Designing an antibody Fv against a helical face of histidine phosphotransferase

The chosen site on histidine phosphotransferase posed a problem of mixed chemistry. Its helices displayed aromatic rings among acidic and basic side chains, so a binder had to cover nonpolar surface without leaving nearby charges buried and unpaired. Binding was never measured, and all structures and outcomes described here were computed predictions.

Target sequence: MGILEQLERDYELEEIERFLYFFRSLCDILEPLIVKLSSNSEKYKEALRDLEQNIHNVVWAAKRLNLEELVNFGTFCEEITKQALKFEGPASEEFTDWMLLISDQFEKYCCSYENDDTVLAIFNPLIANVPDKISQ

Starting Fv: VH: QVQLQESGPGLVEPSGTLSLTCAVSGGSVTSFYLWTWVRQTPGTGLEWIGEIVNGESTLYNPSLKSRVTISVDKSKNQFSLKLSSVIAADTAAYYCARFSPLPSEGTYWGQGTLVTVSS VL: DIQMTQSPSSLSASVGDRVSITCRASQNVGNEVNWYQQKPGKAPKLLINADNTLQSGVPSRVSGSGSGTDFTLTISSLQSEDFATYYCQQLLRSPYTFGQGTKVEIK

Predicted starting complex, target first:
Amino acid sequence: MGILEQLERDYELEEIERFLYFFRSLCDILEPLIVKLSSNSEKYKEALRDLEQNIHNVVWAAKRLNLEELVNFGTFCEEITKQALKFEGPASEEFTDWMLLISDQFEKYCCSYENDDTVLAIFNPLIANVPDKISQ
Amino acid sequence: QVQLQESGPGLVEPSGTLSLTCAVSGGSVTSFYLWTWVRQTPGTGLEWIGEIVNGESTLYNPSLKSRVTISVDKSKNQFSLKLSSVIAADTAAYYCARFSPLPSEGTYWGQGTLVTVSS
Amino acid sequence: DIQMTQSPSSLSASVGDRVSITCRASQNVGNEVNWYQQKPGKAPKLLINADNTLQSGVPSRVSGSGSGTDFTLTISSLQSEDFATYYCQQLLRSPYTFGQGTKVEIK
Repeated sequence: MGILEQLERDYELEEIERFLYFFRSLCDILEPLIVKLSSNSEKYKEALRDLEQNIHNVVWAAKRLNLEELVNFGTFCEEITKQALKFEGPASEEFTDWMLLISDQFEKYCCSYENDDTVLAIFNPLIANVPDKISQ
Repeated sequence: QVQLQESGPGLVEPSGTLSLTCAVSGGSVTSFYLWTWVRQTPGTGLEWIGEIVNGESTLYNPSLKSRVTISVDKSKNQFSLKLSSVIAADTAAYYCARFSPLPSEGTYWGQGTLVTVSS
Repeated sequence: DIQMTQSPSSLSASVGDRVSITCRASQNVGNEVNWYQQKPGKAPKLLINADNTLQSGVPSRVSGSGSGTDFTLTISSLQSEDFATYYCQQLLRSPYTFGQGTKVEIK
């Protein structure tokens, strides 16, 4: 039984659609925001605030569906976003590359739900190597 | 800051349709916030009616779902409530509000408008 | 639906008193509880957001605590502007239900 099919047994369709809507919206903006992170200091802060809001929307909706693995990943990303806001930017190359891994992971998770896969996509272990240098 | 203001008829006949509009200023109704209707009576207290995000994603209180529609007018920067087949128990103060999934964003409420269903 | 039950439904207190209002959820709601103050003729005002976060502009004498099913709003030294009705609301599970309210009156 796929993950989406199991959610449909336990939750209202509209709540599931809300979650998928937030998640696809996040995935669509991630790479444009990563470009902003590496541009200049003003765009860096702007992009991090947009990231914080959009990641939190997904975490918020995922909590309502008891999606613990996604909640844990999203919360981890939120914490990194909060720490990155302490810097003036623009993002270092190391942080930018790491954020691209994050973007790919969110996309793979989102597709796991959209395609009604039986399990979430495999977590990329390179994500655990949080960069030491955030800002240039 | 975001400001919200309800408008609409204060009196509705039984079996009619309650129709309210919330004007949004200082922000955009297409932002990814939870554009919400809540009502209040002395007997039932505060009751969440439903919400809409970006004019596309809705959630409704199951007790009202068969009679309620929340929608967005992007050109006027407004969102609205329609409640059909009203009865006396629908007499309440109606509030529009903007909720946010992000706790630091807070909430914003309109002043409320009383709607009376009178036979 | 998750029921939110407040205690007490009303209380009388004097300026300077410490007051506590409790809210019990019928199911675990994690930290997803808001607290509101409402004065007659006005919309509710958010005091405490989810995760017991104090809203900007709310005096530090107001605090929230608890998680899971049991939540408490505390006013450590009651002031004249604190006489109002207080509500909790859970925001984990639709419909996002409110408590029935607690009226805090001047003794």

Binder residues are prefixed VH or VL, and residues without a prefix belong to the target. Numbering is sequential along each chain and follows no antibody scheme. In the starting model, CDR-H2 lay over R18 and Y21, CDR-H1 and CDR-H3 converged on W60, and VL met R64. Each step mutated the working design, the best found up to that point, and was judged against it.

1. The first step made VH Y33F/VH P101Q/VL E32S. VH Y33 had grazed Q53, VH P101 had rested against N57 and W60 with a backbone hydrogen bond to H56, and VL E32 had formed a salt bridge with R64. The predicted verdict was reduced binding, and the starting design was retained. Both VH replacements kept their predecessors' contacts, whereas VL S32 scarcely reached R64. The lost salt bridge was a plausible cause, although it was not tested alone.

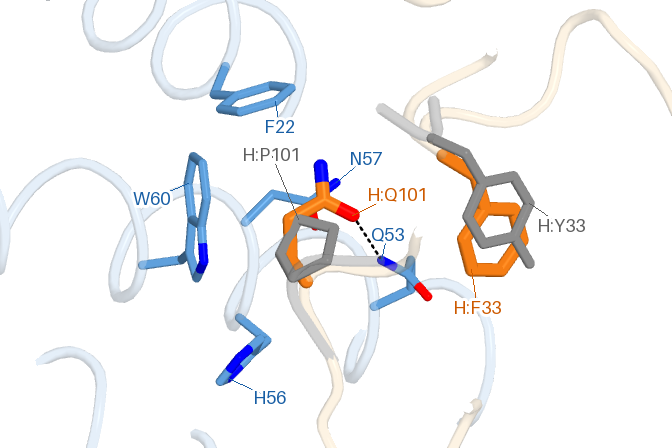
VH P101Q and VH Y33F near target Q53, H56, N57 and W60, with old side chains gray, new ones orange and target residues blue. Each close-up shows one of several predicted models, with close polar atoms joined by dashes; the text follows the consensus of the predictions, so the two can differ.

2. VH Y33W/VH V53Y/VL L92F placed larger aromatic side chains in three loops. VH Y33 had brushed Q53, VH V53 had lain against R18 and F22, and VL L92 against R64. With these mutations in place, the target was predicted to be engaged far worse than by the working design, and they were discarded. The complex could not be modelled reliably, so crowding by the added bulk remained a conjecture.

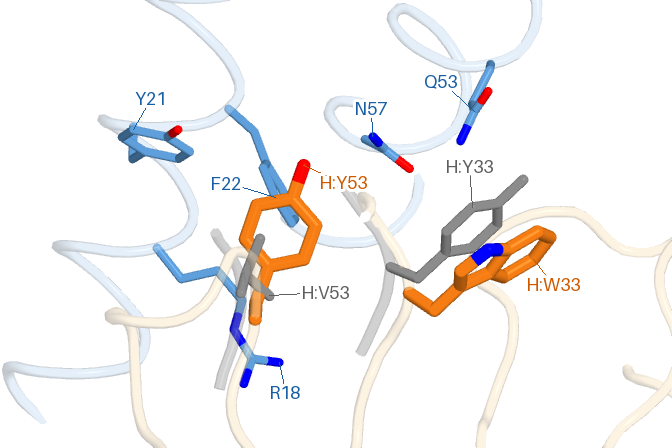
VH V53Y and VH Y33W with target R18, Y21, F22 and Q53.

3. VH L102R/VL G30E introduced two charges. VH L102 had contacted Q53 and H56, while VL G30 had no consistent partner. The calculation suggested better binding, and the variant became the working design. VH R102 stayed against H56 and formed a salt bridge with E52, and VL E30 paired with K63. Each new charge met an opposite one, which probably explained the gain, though their shares could not be separated.

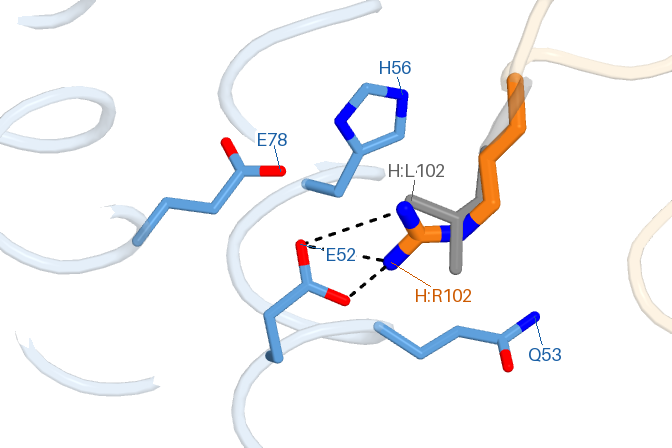
VH L102R with target E52, Q53, H56 and E78.

4. The next step combined VH F32Y/VL L91R/VL L92D. In the working design, VH F32 touched F22 and N57, VL L91 made a backbone hydrogen bond to R64, and VL L92 leaned on K63. Predicted binding worsened sharply, and the mutations were dropped. No dependable binding orientation emerged. An arginine placed near R64 may have been repelled, but either accompanying mutation could also have been responsible.

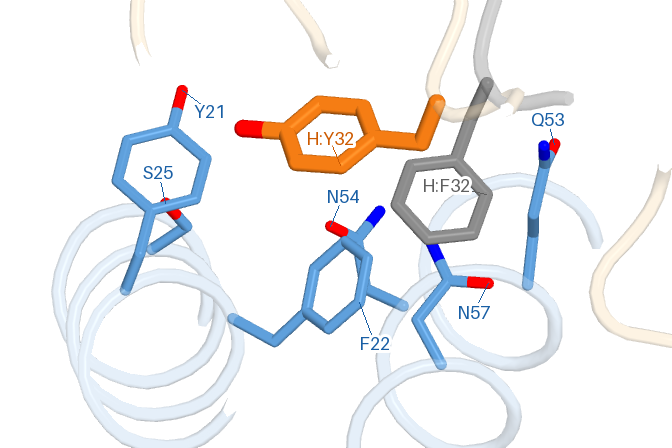
VH F32Y with target Y21, F22, S25 and N57.

5. VH P101M altered a single CDR-H3 residue, which at this stage touched W60 and made a backbone hydrogen bond to H56. The variant outperformed the working design in modelled binding and replaced it. Methionine preserved the hydrogen bond and contacted F22 and N57 as well as W60. Its long, flexible, nonpolar side chain probably covered aromatic surface that the compact proline ring could not reach.

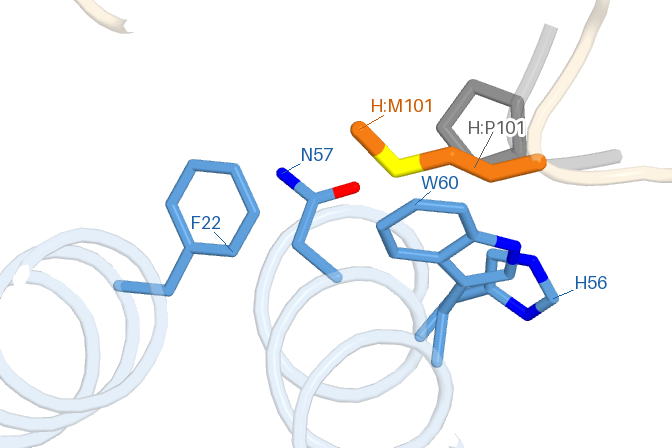
VH P101M with target F22, H56, N57 and W60.

6. VL L91S substituted a small polar residue for a leucine that now only skimmed R64. The resulting interface was predicted to bind about as well as before, and leucine was kept. VL S91 made a backbone hydrogen bond to R64, and VL N31 gained a hydrogen bond to K63. Such bonds may have offered little over those the same groups could make with water.

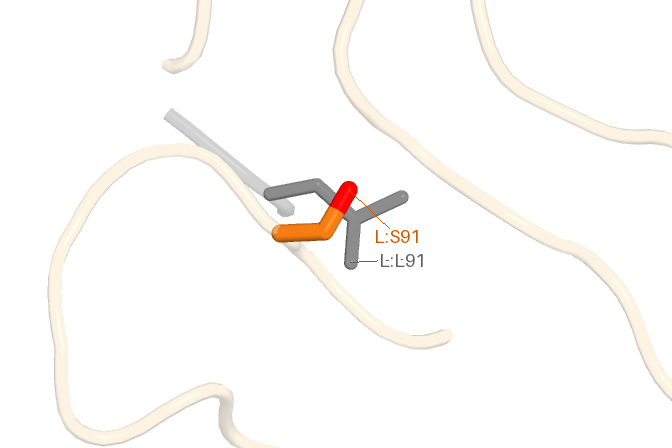
VL L91S, with no target residue close enough to be drawn.

7. VH F32P/VL Y96P replaced two aromatic residues with proline. VH F32 had rested on F22, and VL Y96 had made marginal contact with E15, W60 and R64. The computed verdict was essentially unchanged binding, so the working design stood. VH P32 met Q53, VL P96 had no lasting contact, and VH M101 lost its contact with N57. Neither aromatic ring appeared essential, unless opposing effects had cancelled.

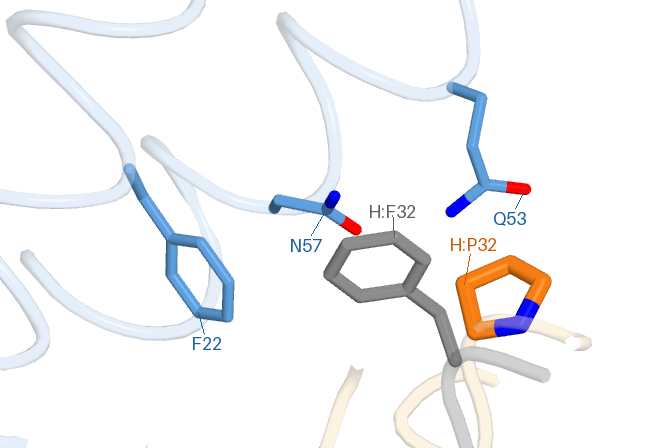
VH F32P with target F22, Q53 and N57.

8. VL S94I removed a CDR-L3 serine that had hydrogen-bonded to E15. With isoleucine in place, the target was predicted to be engaged about as well as by the working design, which was retained. VL I94 lay against E12 and E15, VH V53 and VH L59 gained contact with R18, and VH P62 reached E12. The broader contact may have just repaid the lost hydrogen bond.

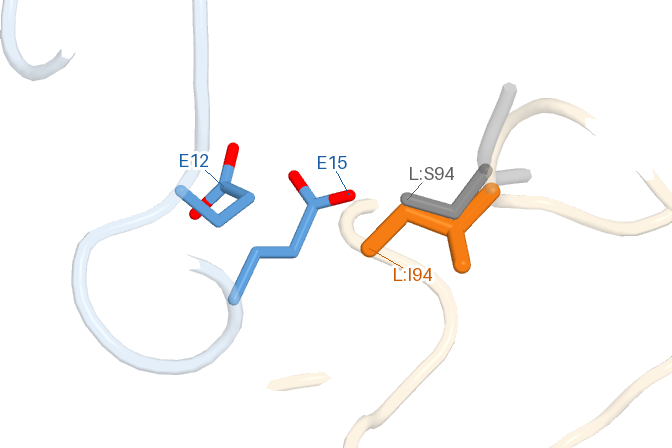
VL S94I with target E12 and E15.

9. VH L34N/VH S57E changed a leucine that had sat against W60 and a serine that had held R18 through backbone and side-chain hydrogen bonds. Modelling suggested much poorer binding, and the pair was rejected. VH N34 hardly reached R18 or W60, while VH E57 touched R18 and Y21 without those hydrogen bonds. Despite some new contacts elsewhere, the salt bridges from VH K65 to E12 and from VH R102 to E78 disappeared. Uncovering W60, loosening the hold on R18, or both could have caused the decline.

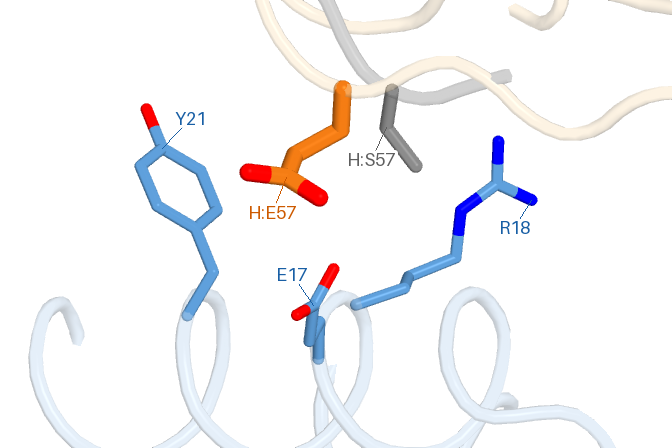
VH S57E with target E17, R18 and Y21.

10. VH L59N exchanged a CDR-H2 leucine, then in contact with E15, for an amide of similar size. Predicted binding held roughly level, and the mutation was not adopted. VH N59 only brushed E14, E15 and R18, and VH M101 lost contact with F22. That these losses were tolerated suggested that the leucine had contributed little.

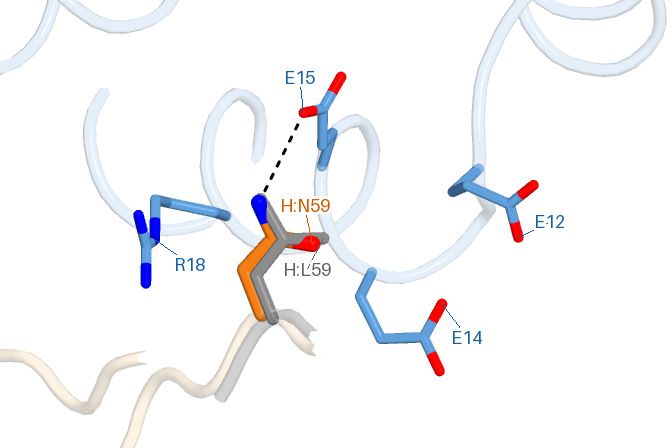
VH L59N with target E12, E14, E15 and R18.

11. VH F32Y/VH E51R/VH R102L involved all three VH CDRs. VH F32 had touched F22, and VH E51 had paired with R18. VH R102, although near the like charge of K82, had bridged E52 and E78, hydrogen-bonded to Q53 and contacted H56. The variant's predicted binding fell far below that of the working design, and it was set aside. No trustworthy arrangement of the complex was obtained. Reversing the charge opposite R18 and removing the arginine's salt bridges were likely liabilities, although VH F32Y, shared with step 4, could not be excluded.

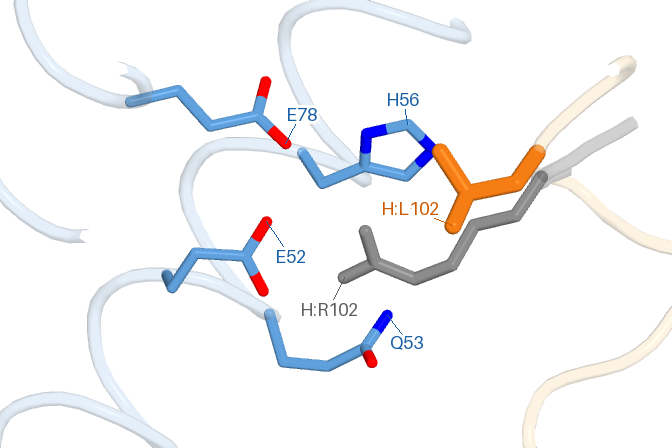
VH R102L, laid onto the earlier design's pose, with target E52, Q53, H56 and E78.

12. VH F32N/VH M101P combined a polar substitution with a return to the original proline. VH F32 had contacted F22, and VH M101 had spanned F22, N57 and W60. This interface was predicted to bind worse, leaving the working design unchanged. VH N32 still touched F22, and VL R93 gained a hydrogen bond to N66, but VH P101 retained only W60 and the backbone bond to H56. Given step 5, the loss of methionine was the likelier cause.

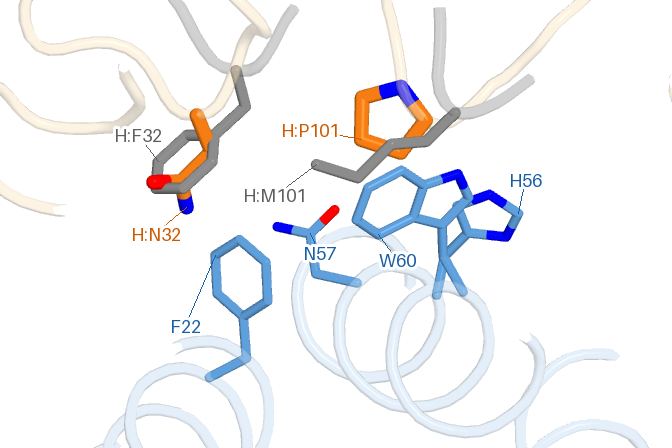
VH M101P and VH F32N with target F22, H56, N57 and W60.

13. VH F32N/VH L59V/VL S94I revisited three positions. VH F32 had lain against F22 and VH L59 against E15, to which VL S94 had hydrogen-bonded. The predicted verdict was improved binding, and all three mutations entered the working design. VH N32 now touched Q53 and hydrogen-bonded to N57, VH V59 contacted E14, E15 and R18, and VL I94 covered E12 and E15. VH P62 also reached E12, while VH R102 lost its hydrogen bond to Q53. The branched side chains may have fitted together against the nonpolar stems of the charged residues. VL S94I alone had made little difference, however, and no single mutation could be credited.

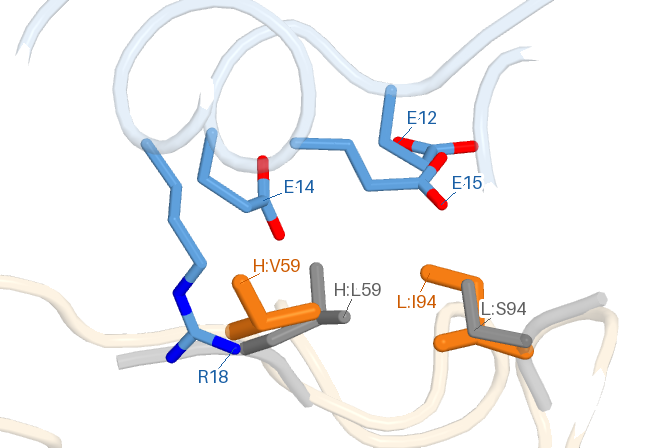
VH L59V and VL S94I with target E12, E14, E15 and R18.

14. VH L34W enlarged the CDR-H1 residue that had rested against W60. With tryptophan in place, the target was predicted to be engaged less well than by the working design, so leucine remained. The indole contacted R18, F22 and W60, and new hydrogen bonds to Y21 and Q53 appeared elsewhere. However, VH S57 lost its hydrogen bonds to R18, and VH E51 no longer lay snugly against that residue. The large ring probably disturbed the fit around R18.

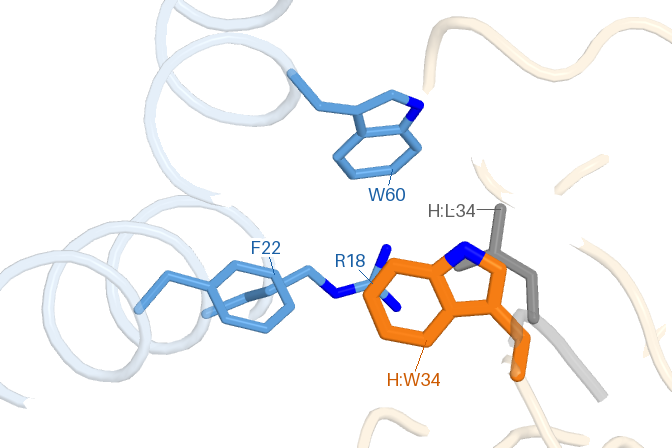
VH L34W with target R18, F22 and W60.

15. VH Y60K put a positive charge where tyrosine had made only glancing contact with E14. The calculation suggested much the same binding, and tyrosine was kept. VH K60 formed a salt bridge and a backbone hydrogen bond with E14, but the same R18 contacts were lost as in step 14. The gain at E14 may have offset that loss.

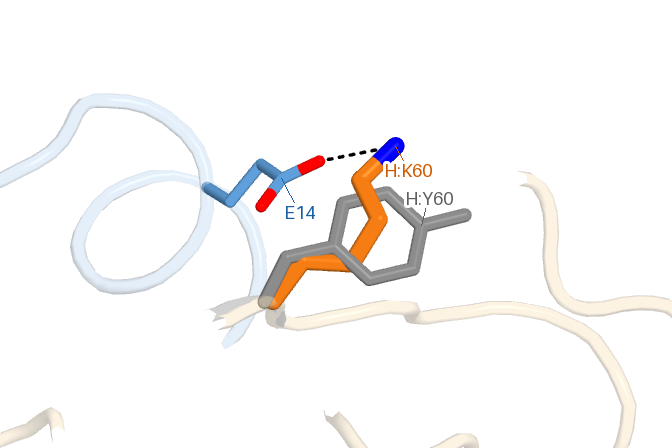
VH Y60K with target E14.

16. VH V59K placed lysine where valine had contacted E14, E15 and R18. Predicted binding worsened, and valine was retained. VH K59 formed a salt bridge with E15 but brought its charge close to R18. Hydrogen bonds to Y21 appeared elsewhere, while E12 lost its contact with VH P62 and its salt bridge with VH K65. Repulsion from R18 and the weaker hold on E12 probably outweighed the gains.

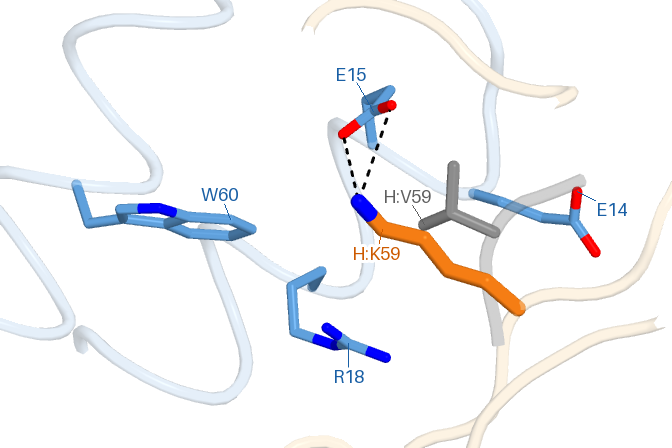
VH V59K with target E14, E15, R18 and W60.

The best design overall was that of step 13, which carried VH F32N/VH L59V/VH P101M/VH L102R/VL G30E/VL S94I. It was predicted to bind far better than the starting Fv, and its interface was modelled with confidence.

Final Fv: VH: QVQLQESGPGLVEPSGTLSLTCAVSGGSVTSNYLWTWVRQTPGTGLEWIGEIVNGESTVYNPSLKSRVTISVDKSKNQFSLKLSSVIAADTAAYYCARFSMRPSEGTYWGQGTLVTVSS VL: DIQMTQSPSSLSASVGDRVSITCRASQNVENEVNWYQQKPGKAPKLLINADNTLQSGVPSRVSGSGSGTDFTLTISSLQSEDFATYYCQQLLRIPYTFGQGTKVEIK

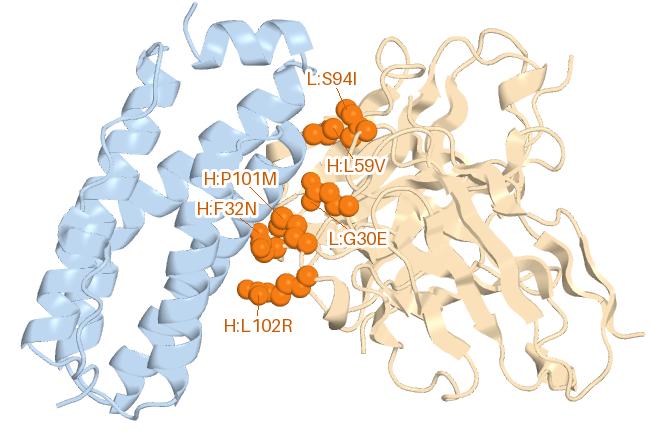
The whole final complex, with the target pale blue, the binder pale orange and side chains that differ from the start shown as orange spheres.

Taken together, the predictions favored nonpolar side chains of moderate size over the target's aromatic residues: methionine at VH 101 across F22 and W60, and leucine at VH 34 against W60. Around these they favored complementary charges, with VH R102 facing E52 and E78, VL E30 and VL E32 facing the basic pair K63 and R64, and VH K65 facing E12 and E14. R18 was held by the carboxylate of VH E51 and the hydrogen bonds of the small VH S57. Asparagine at VH 32, valine at VH 59 and isoleucine at VL 94 were favored as a set.

The predictions disfavored tryptophan at VH 34, lysine at VH 59 and proline in place of methionine at VH 101. Less directly, since the evidence came from combined mutations, they argued against removing established salt bridges, adding several bulky rings at once, placing tyrosine at VH 32, or giving up the leucine on W60 together with the serine on R18. Extra contacts alone did not ensure better predicted binding, particularly when they came at the expense of those around R18.